# Designing a nanobody against a CipC-like antibiotic response protein

The target was a CipC-like antibiotic response protein from leotiomyceta, possibly just one domain of it: MFGWDDAQQSHQEVYGQGGYDNQAKFSHELIGGAAAFEGMKLFEDRQRSEGKPVSHQFAKELLAGFVGGEVDKLAETKGMDAWDAEQAKRKGKQQAENMYDQHYDGMDQYNPNQRDQPNFNY

The starting nanobody, numbered sequentially rather than by an antibody scheme, was: QVQLAESGGGLVQPGGSLRLSCSASGGFDGIFLMGWYRQAPGKQRELVASILLLLGGPTNYADSVKGRFTISRDNVEKRVYLEMNNLKPEDTAVYYCNAIKGVLEYWGQGTQVTVSS

The two are predicted to dock like this:
Amino acid sequence: MFGWDDAQQSHQEVYGQGGYDNQAKFSHELIGGAAAFEGMKLFEDRQRSEGKPVSHQFAKELLAGFVGGEVDKLAETKGMDAWDAEQAKRKGKQQAENMYDQHYDGMDQYNPNQRDQPNFNY
Amino acid sequence: QVQLAESGGGLVQPGGSLRLSCSASGGFDGIFLMGWYRQAPGKQRELVASILLLLGGPTNYADSVKGRFTISRDNVEKRVYLEMNNLKPEDTAVYYCNAIKGVLEYWGQGTQVTVSS
């Protein structure tokens, strides 16, 4: 089960400067992991700006929405067909949920006032 | 690009009701979150209610409107509604429809709600 370190590595490989541009080397895990990292960042930026608690269900479904959106963006730029994009979404959403569960372990709900956001810098 | 169109604002007495409506150009295609924010003069914009358009469709409400406001969706008409009951003077604001499609957030032009005797 993939976690934060895997997502960061995937994100660096997909978005990194001077990056890999060979279309024959994408995988659903690579695209999914990169999208999970970026989707988590988009989720945290938005929810920290709101500053209010939400249920874990609401948080996870919103996170999944951002991950799906990021996969769609990558699919367009990388020339992925709909089936490959859907597989990457499934992988990315699961990885993002694992990352969420790892970071927010022990909380009754998502509460930006009681836990610092994950570290997105690498 | 998504264009959001709000309707249903107006003047109402305290205790009254209004129903706001929002439509998105192109329907719900790719939109996974819609909601309502409000901004009173001199105040920061605040979330009122939101609804996820994927999966089970969970909702989220500001504490100040829980039990009085209901957000809902109509998949046939491709609209999101905010039913506002038991309105109070502090609910007076411009109400903005909001949507997220992909990784981008979109806003409507706003509709004025005024609760006054």

The site was mostly helical. On the target, Leu42, Phe58, Leu62, Gly65 and Phe66 offered a nonpolar surface, accompanied by charged residues including Arg46, Glu50, Glu61 and Lys73. The nanobody met it with all three CDR loops and some framework.

Nothing here was measured: the structures were modelled, and each effect on binding was a computational judgment of the modelled interface. Every round made substitutions in the running best nanobody, initially the starting sequence, and was compared with it.

## 1. Positions 55 and 56

We began in CDR2, with leucine 55 to asparagine and glycine 56 to leucine. Leu55 had rested against the target's Glu61, which Gly56 only grazed. The pair was predicted to be neutral and was not kept. Both new residues merely brushed Glu61, suggesting that the leucine's packing had contributed little.

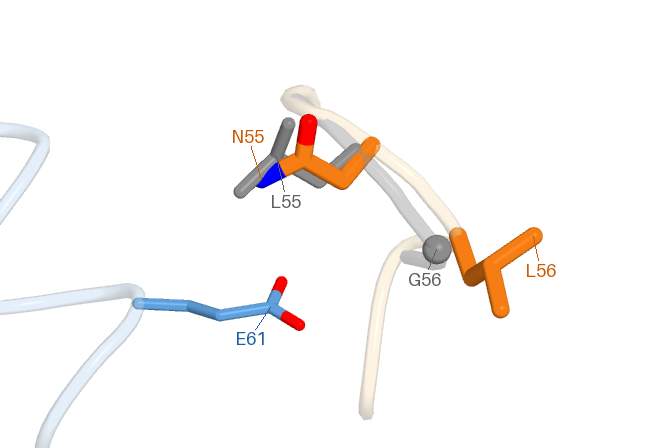
Leucine 55 to asparagine and glycine 56 to leucine near the target's Glu61, with old side chains gray, new ones orange and target residues blue. Each close-up shows one of several predicted models, with close polar atoms joined by dashes; the description keeps to bonds found in a majority of the models.

## 2. Position 52

Next came leucine 52 to tyrosine, where the leucine had nestled against the target's Phe58, Glu61 and Leu62. Predicted affinity was far lower, and Leu52 stayed. The variant could not be placed reliably on the target. A plausible reading was that a rigid, larger ring did not fit the leucine's space.

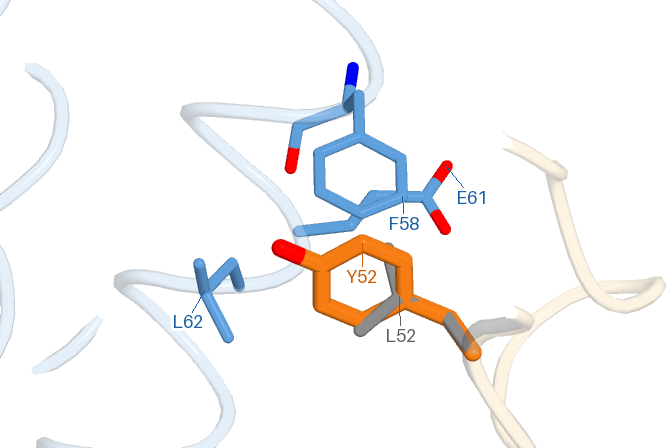
Leucine 52 to tyrosine, laid onto the earlier pose, with the target's Phe58, Glu61 and Leu62.

## 3. Positions 54 and 59

This round combined leucine 54 to isoleucine with threonine 59 to serine. Leu54 had skimmed the target's Glu61 and Gly65, and Thr59 its Phe58. Predicted binding hardly moved, so neither was retained. Ile54 still skimmed Glu61 and Ser59 Phe58: conservative changes at the rim probably had little to disturb.

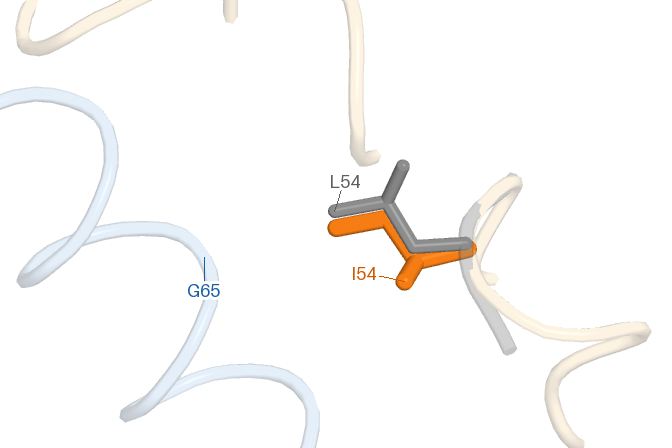
Leucine 54 to isoleucine beside the target's Gly65.

## 4. Position 55

Leucine 55 to histidine replaced the side chain lying on the target's Glu61. The substitution was predicted to be neutral, and the running best stood. His55 made no lasting contact with the target, another sign that this packing was dispensable.

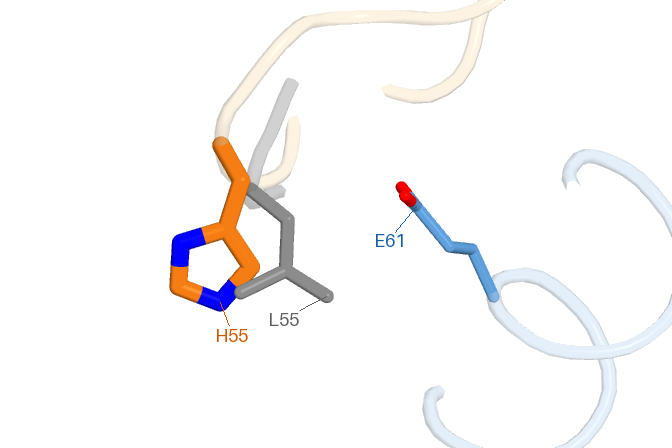
Leucine 55 to histidine beside the target's Glu61.

## 5. Positions 32 and 33

In CDR1 came phenylalanine 32 to leucine and leucine 33 to proline. Phe32 had covered the target's Leu62, Gly65 and Phe66, while Leu33 lightly touched its Arg46, Phe58 and Leu62. Together they were predicted to diminish binding sharply, and were dropped. No trustworthy complex emerged. Losing the ring, constraining the backbone with proline, or both could have been responsible.

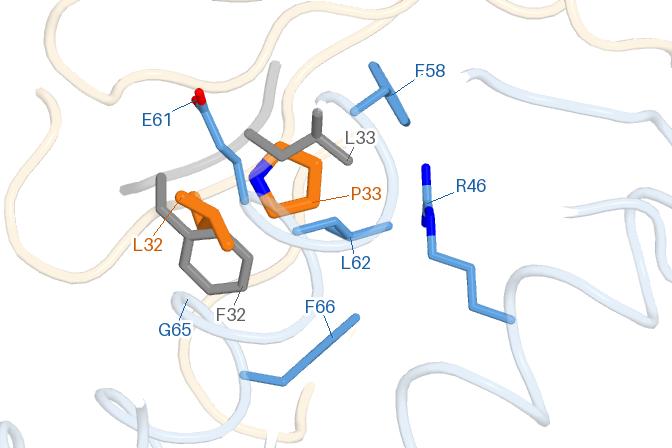
Phenylalanine 32 to leucine and leucine 33 to proline, with target residues including Arg46, Phe58, Leu62 and Phe66.

## 6. Position 104

Leucine 104 to isoleucine altered a CDR3 residue with no consistent target contact. Predicted affinity was higher, and this became the running best. Ile104 made no consistent contact either, so the contacts did not explain the gain. Its branching close to the backbone may have steadied the loop.

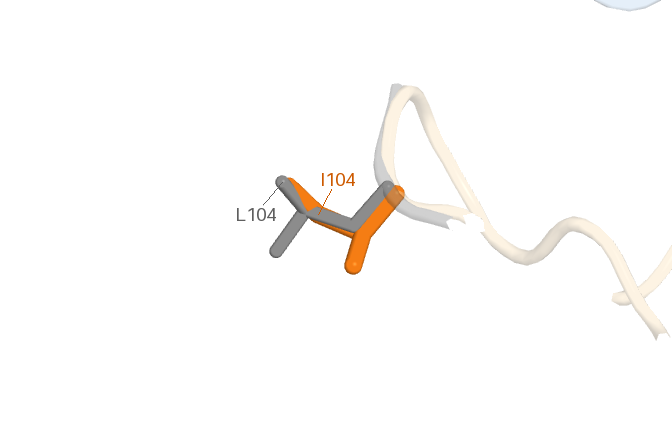
Leucine 104 to isoleucine, with no target residue close enough to be drawn.

## 7. Position 103

With Ile104 in place, we came to valine 103 to alanine. The valine had leaned on the target's Leu42, Gly69 and Glu70. Predicted binding was essentially unchanged, and the valine remained. Ala103 kept only Leu42, while the nanobody's Leu33 settled against the target's Leu62. Either the lost contacts mattered little or that adjustment compensated.

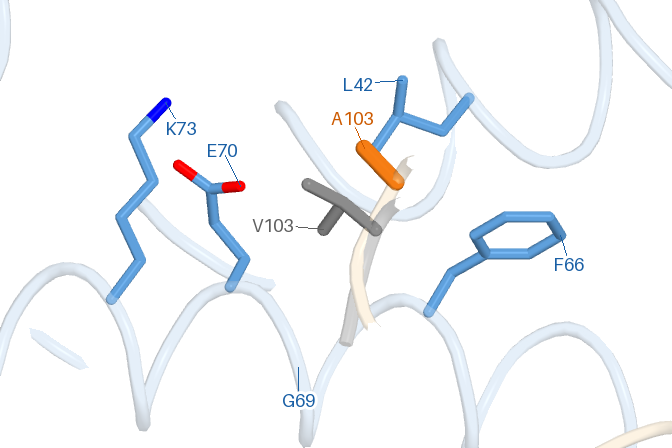
Valine 103 to alanine, with target residues including Leu42, Gly69 and Glu70.

## 8. Positions 32 and 50

Here phenylalanine 32 to leucine accompanied serine 50 to tyrosine. Phe32 had lain across the target's Leu62, Gly65 and Phe66; Ser50 had just reached its Phe58. The combination was predicted to be strongly deleterious and was discarded. Its placement was uncertain. Tyrosine might have crowded the interface, but shrinking position 32 was common to this round and round 5.

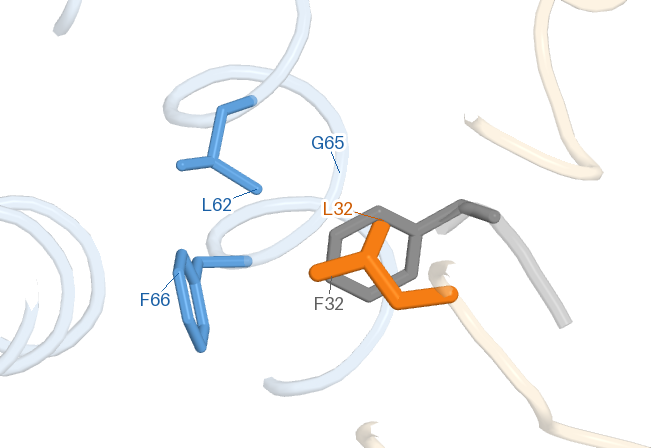
Phenylalanine 32 to leucine, with the target's Leu62, Gly65 and Phe66.

## 9. Positions 33 and 52

The substitutions were leucine 33 to threonine and leucine 52 to phenylalanine. Leu33 had grazed the target's Arg46, Phe58 and Leu62, and Leu52 had fitted against its Phe58, Glu61 and Leu62. Predicted affinity fell steeply, so both leucines stayed. No dependable arrangement was found. As in round 2, a ring at 52 may have been too bulky, though the threonine could have contributed.

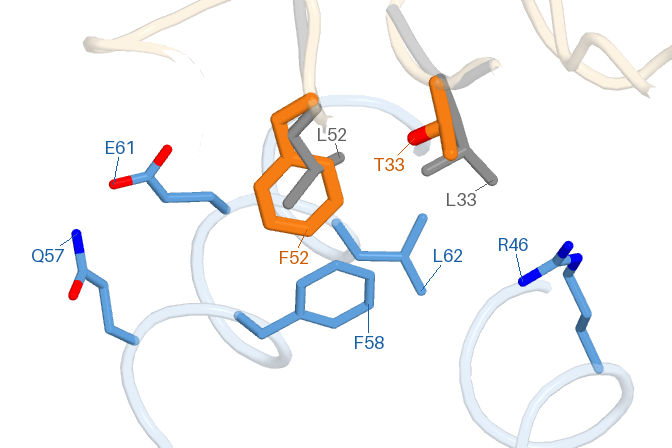
Leucine 52 to phenylalanine and leucine 33 to threonine, laid onto the earlier pose, with target residues including Arg46, Phe58, Glu61 and Leu62.

## 10. Positions 32 and 33

Phenylalanine 32 to leucine was then paired with leucine 33 to methionine. The ring had spanned the target's Leu62, Gly65 and Phe66, with Leu33 loosely beside its Arg46, Phe58 and Leu62. This was predicted to diminish binding greatly and was set aside. Leu32 held Leu62 and Gly65 but lost Phe66, and Met33 only brushed Arg46 and Phe58. Thinner nonpolar packing was a likely cause.

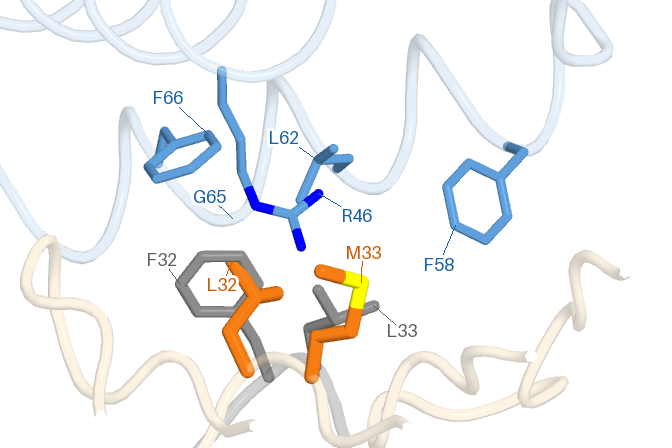
Phenylalanine 32 to leucine and leucine 33 to methionine, with the target's Arg46, Phe58, Leu62, Gly65 and Phe66.

## 11. Position 32

Phenylalanine 32 to leucine now came alone, replacing the ring on the target's Leu62, Gly65 and Phe66. Predicted affinity was much lower, and Phe32 stayed. Leu32 again kept Leu62 and Gly65 but missed Phe66; the nanobody's Val103 picked up Phe66 and let go of Glu70. This substitution therefore sufficed for a large predicted loss. Glycine leaves an open patch on a helix, and a flat ring could probably cover it while reaching the neighboring aromatic.

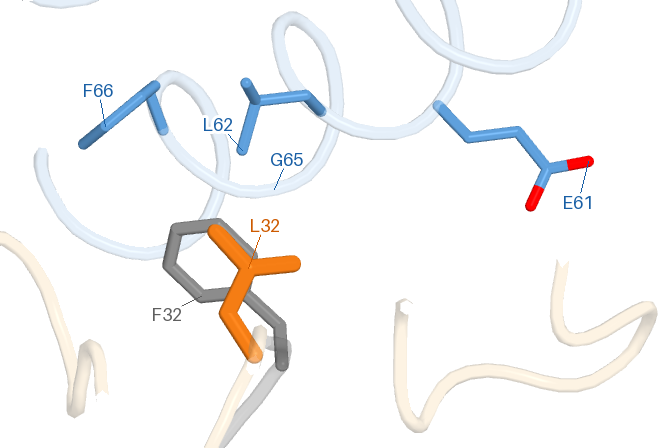
Phenylalanine 32 to leucine, with the target's Glu61, Leu62, Gly65 and Phe66.

## 12. Positions 32 and 33

Phenylalanine 32 to arginine came with leucine 33 to methionine. Phe32 had sat on the target's Leu62, Gly65 and Phe66, and Leu33 at the fringe of its Arg46, Phe58 and Leu62. The pair was predicted to be highly deleterious and went no further. The model could not settle on a complex. Arginine presumably suited that nonpolar patch poorly, although it was not tried alone.

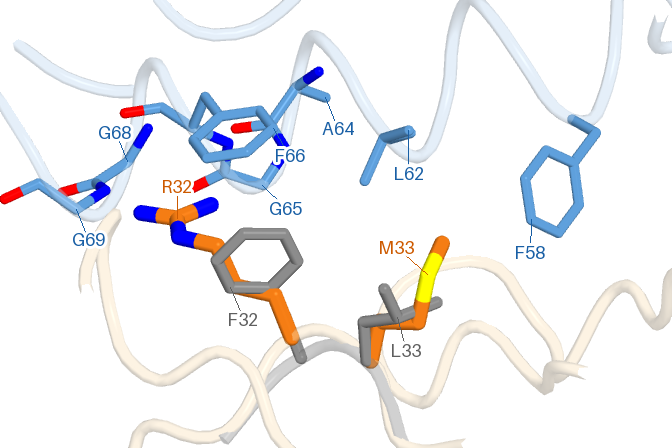
Phenylalanine 32 to arginine and leucine 33 to methionine, laid onto the earlier pose, with target residues including Leu62, Gly65 and Phe66.

## 13. Positions 50 and 100

This round brought serine 50 to glycine and isoleucine 100 to leucine. Ser50 had grazed the target's Phe58, and Ile100, in CDR3, had pressed on its Arg46 and Phe66. Predicted binding dropped heavily, and neither was adopted. Both new residues preserved those contacts, but the nanobody's Val103 lost the target's Gly69 and Glu70. Round 7 had tolerated that same loss, so the contacts offered no clear explanation.

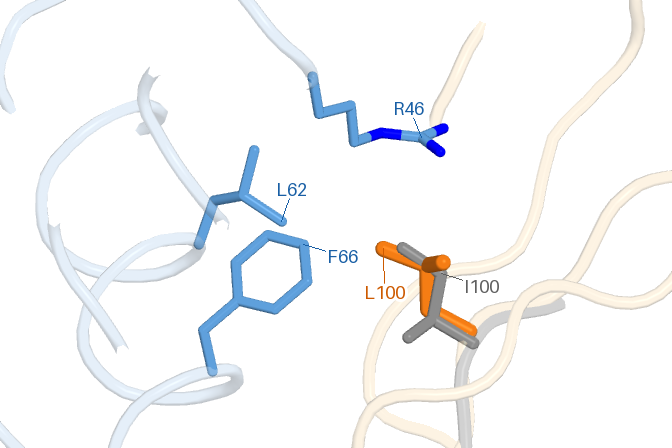
Isoleucine 100 to leucine, with the target's Arg46, Leu62 and Phe66.

## 14. Position 55

Leucine 55 to lysine changed a residue that, in the running best, only skirted the target's Glu61. It was predicted to be neutral and was not carried forward. Despite their opposite charges, Lys55 formed no stable contact with Glu61, perhaps because it remained exposed to water.

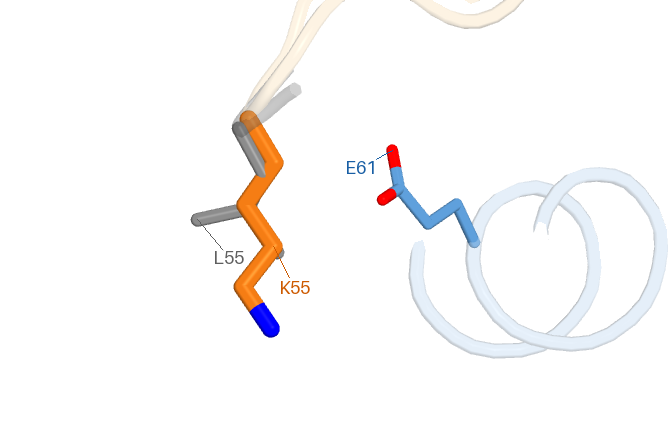
Leucine 55 to lysine beside the target's Glu61.

## 15. Positions 33 and 103

Leucine 33 to tyrosine was combined with valine 103 to lysine. Leu33 had lightly touched the target's Arg46, Phe58 and Leu62; Val103 had rested on its Leu42, Gly69 and Glu70. The pair was predicted to boost binding and became the running best.

Tyr33 packed against all three of the leucine's neighbors and hydrogen-bonded to Arg46, on which the nanobody's Glu105 now also packed. Lys103 kept Leu42 but lay near the target's like-charged Lys73. A ring filling loose space, with a hydroxyl for the arginine, seemed the likelier source of the gain, but neither substitution was isolated.

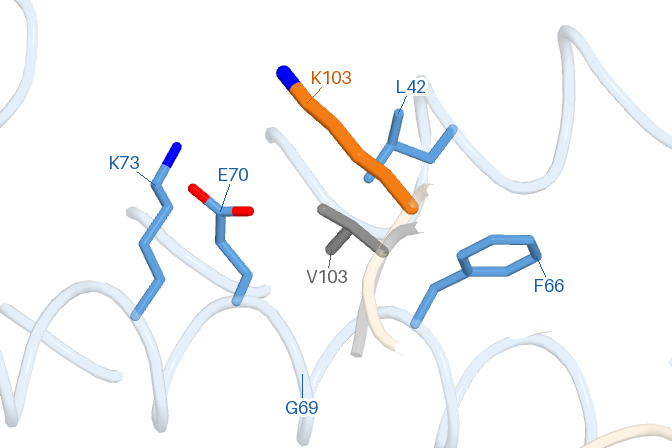
Valine 103 to lysine, with target residues including Leu42, Glu70 and Lys73.

## 16. Positions 33 and 56

From that design came tyrosine 33 to aspartate and glycine 56 to asparagine. Tyr33 had engaged the target's Arg46, Phe58 and Leu62, and the Gly56 backbone had hydrogen-bonded to its Glu61. Predicted affinity was far lower, and both were rejected. No convincing binding geometry appeared. Aspartate could in principle pair with arginine, but probably could not replace the ring's packing; the asparagine's share was unknown.

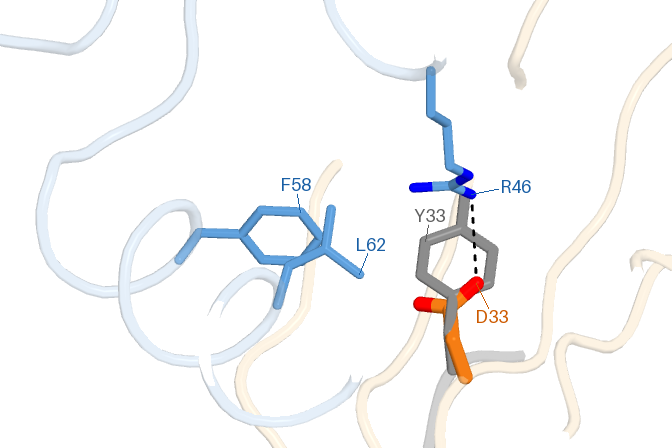
Tyrosine 33 to aspartate, with the target's Arg46, Phe58 and Leu62.

## 17. Position 56

Glycine 56 to serine added a side chain where the backbone had bonded to the target's Glu61. Predicted affinity stayed about level, so glycine remained. Ser56 hydrogen-bonded to the target's Gln57 and Glu61. Such bonds at an edge may do little more than replace bonds to water.

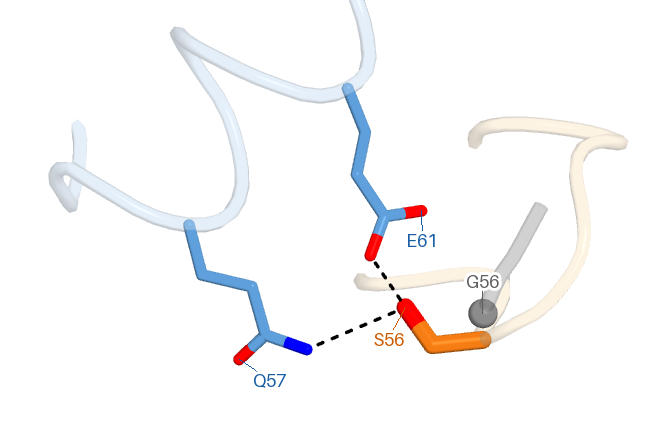
Glycine 56 to serine, with the target's Gln57 and Glu61.

## 18. Positions 29 and 58

Aspartate 29 to alanine joined proline 58 to leucine. Asp29 had no regular target partner, while Pro58 had lain against the target's Gln57, Phe58 and Glu61. The pair was predicted to be neutral and was not kept. Ala29 also lacked a partner, and Leu58 reproduced the proline's contacts, apparently serving equally well.

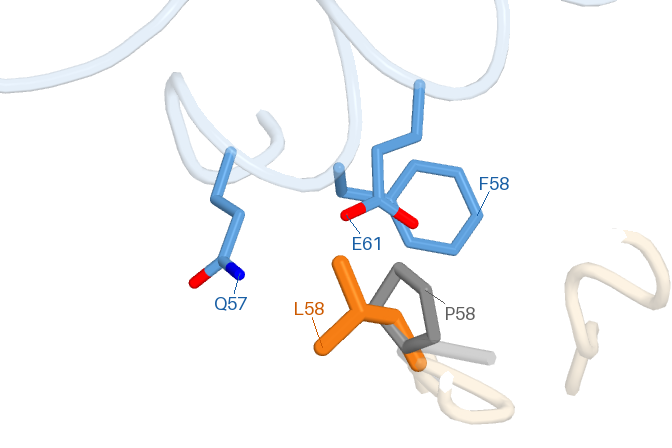
Proline 58 to leucine, with the target's Gln57, Phe58 and Glu61.

## 19. Position 58

Proline 58 to leucine was tried by itself, again replacing the residue on the target's Gln57, Phe58 and Glu61. Predicted binding showed no real change, and proline stayed. Leu58 kept those contacts, while the nanobody's Tyr33 lost its hydrogen bond to the target's Arg46. That hinted that the tyrosine's packing mattered more than its bond.

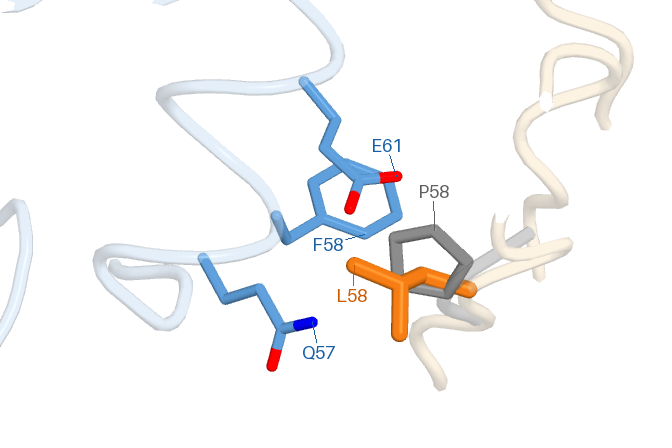
Proline 58 to leucine alone, with the target's Gln57, Phe58 and Glu61.

## What this target wanted

The best design overall came from round 15 and carried Tyr33, Lys103 and Ile104. Its interface was confidently modelled, and its predicted affinity was far higher than at the start.

Its sequence was: QVQLAESGGGLVQPGGSLRLSCSASGGFDGIFYMGWYRQAPGKQRELVASILLLLGGPTNYADSVKGRFTISRDNVEKRVYLEMNNLKPEDTAVYYCNAIKGKIEYWGQGTQVTVSS

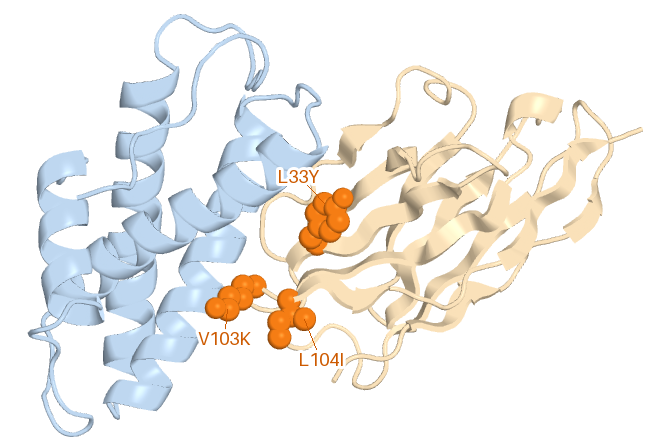
The final complex, with the target pale blue, the nanobody pale orange and side chains differing from the start as orange spheres.

The predictions favored well-fitted nonpolar packing on the target's helices. In the nanobody, that meant phenylalanine at 32 over the target's Leu62, Gly65 and Phe66, and leucine at 52 against its Phe58, Glu61 and Leu62. They favored tyrosine at 33, reaching the target's Arg46, Phe58 and Leu62, at least alongside Lys103. They also preferred isoleucine at 104, for reasons the contacts left open.

Around this core, the nanobody's Ile100 packed on the target's Arg46 and Phe66. Its Tyr37 hydrogen-bonded to the target's Arg46 and Glu50, its Glu105 formed a salt bridge with Arg46, and its Asn60 lay on Phe58, though these last three positions were never varied.

The predictions argued against leucine at 32 and rings at 52. On evidence from paired substitutions only, they also discouraged arginine at 32, aspartate at 33, and changing Ser50 or Ile100. Nanobody positions 54, 55, 56, 58, 59 and 103 tolerated some variety, and extra hydrogen bonds or charge near the target's Glu61 brought no predicted benefit.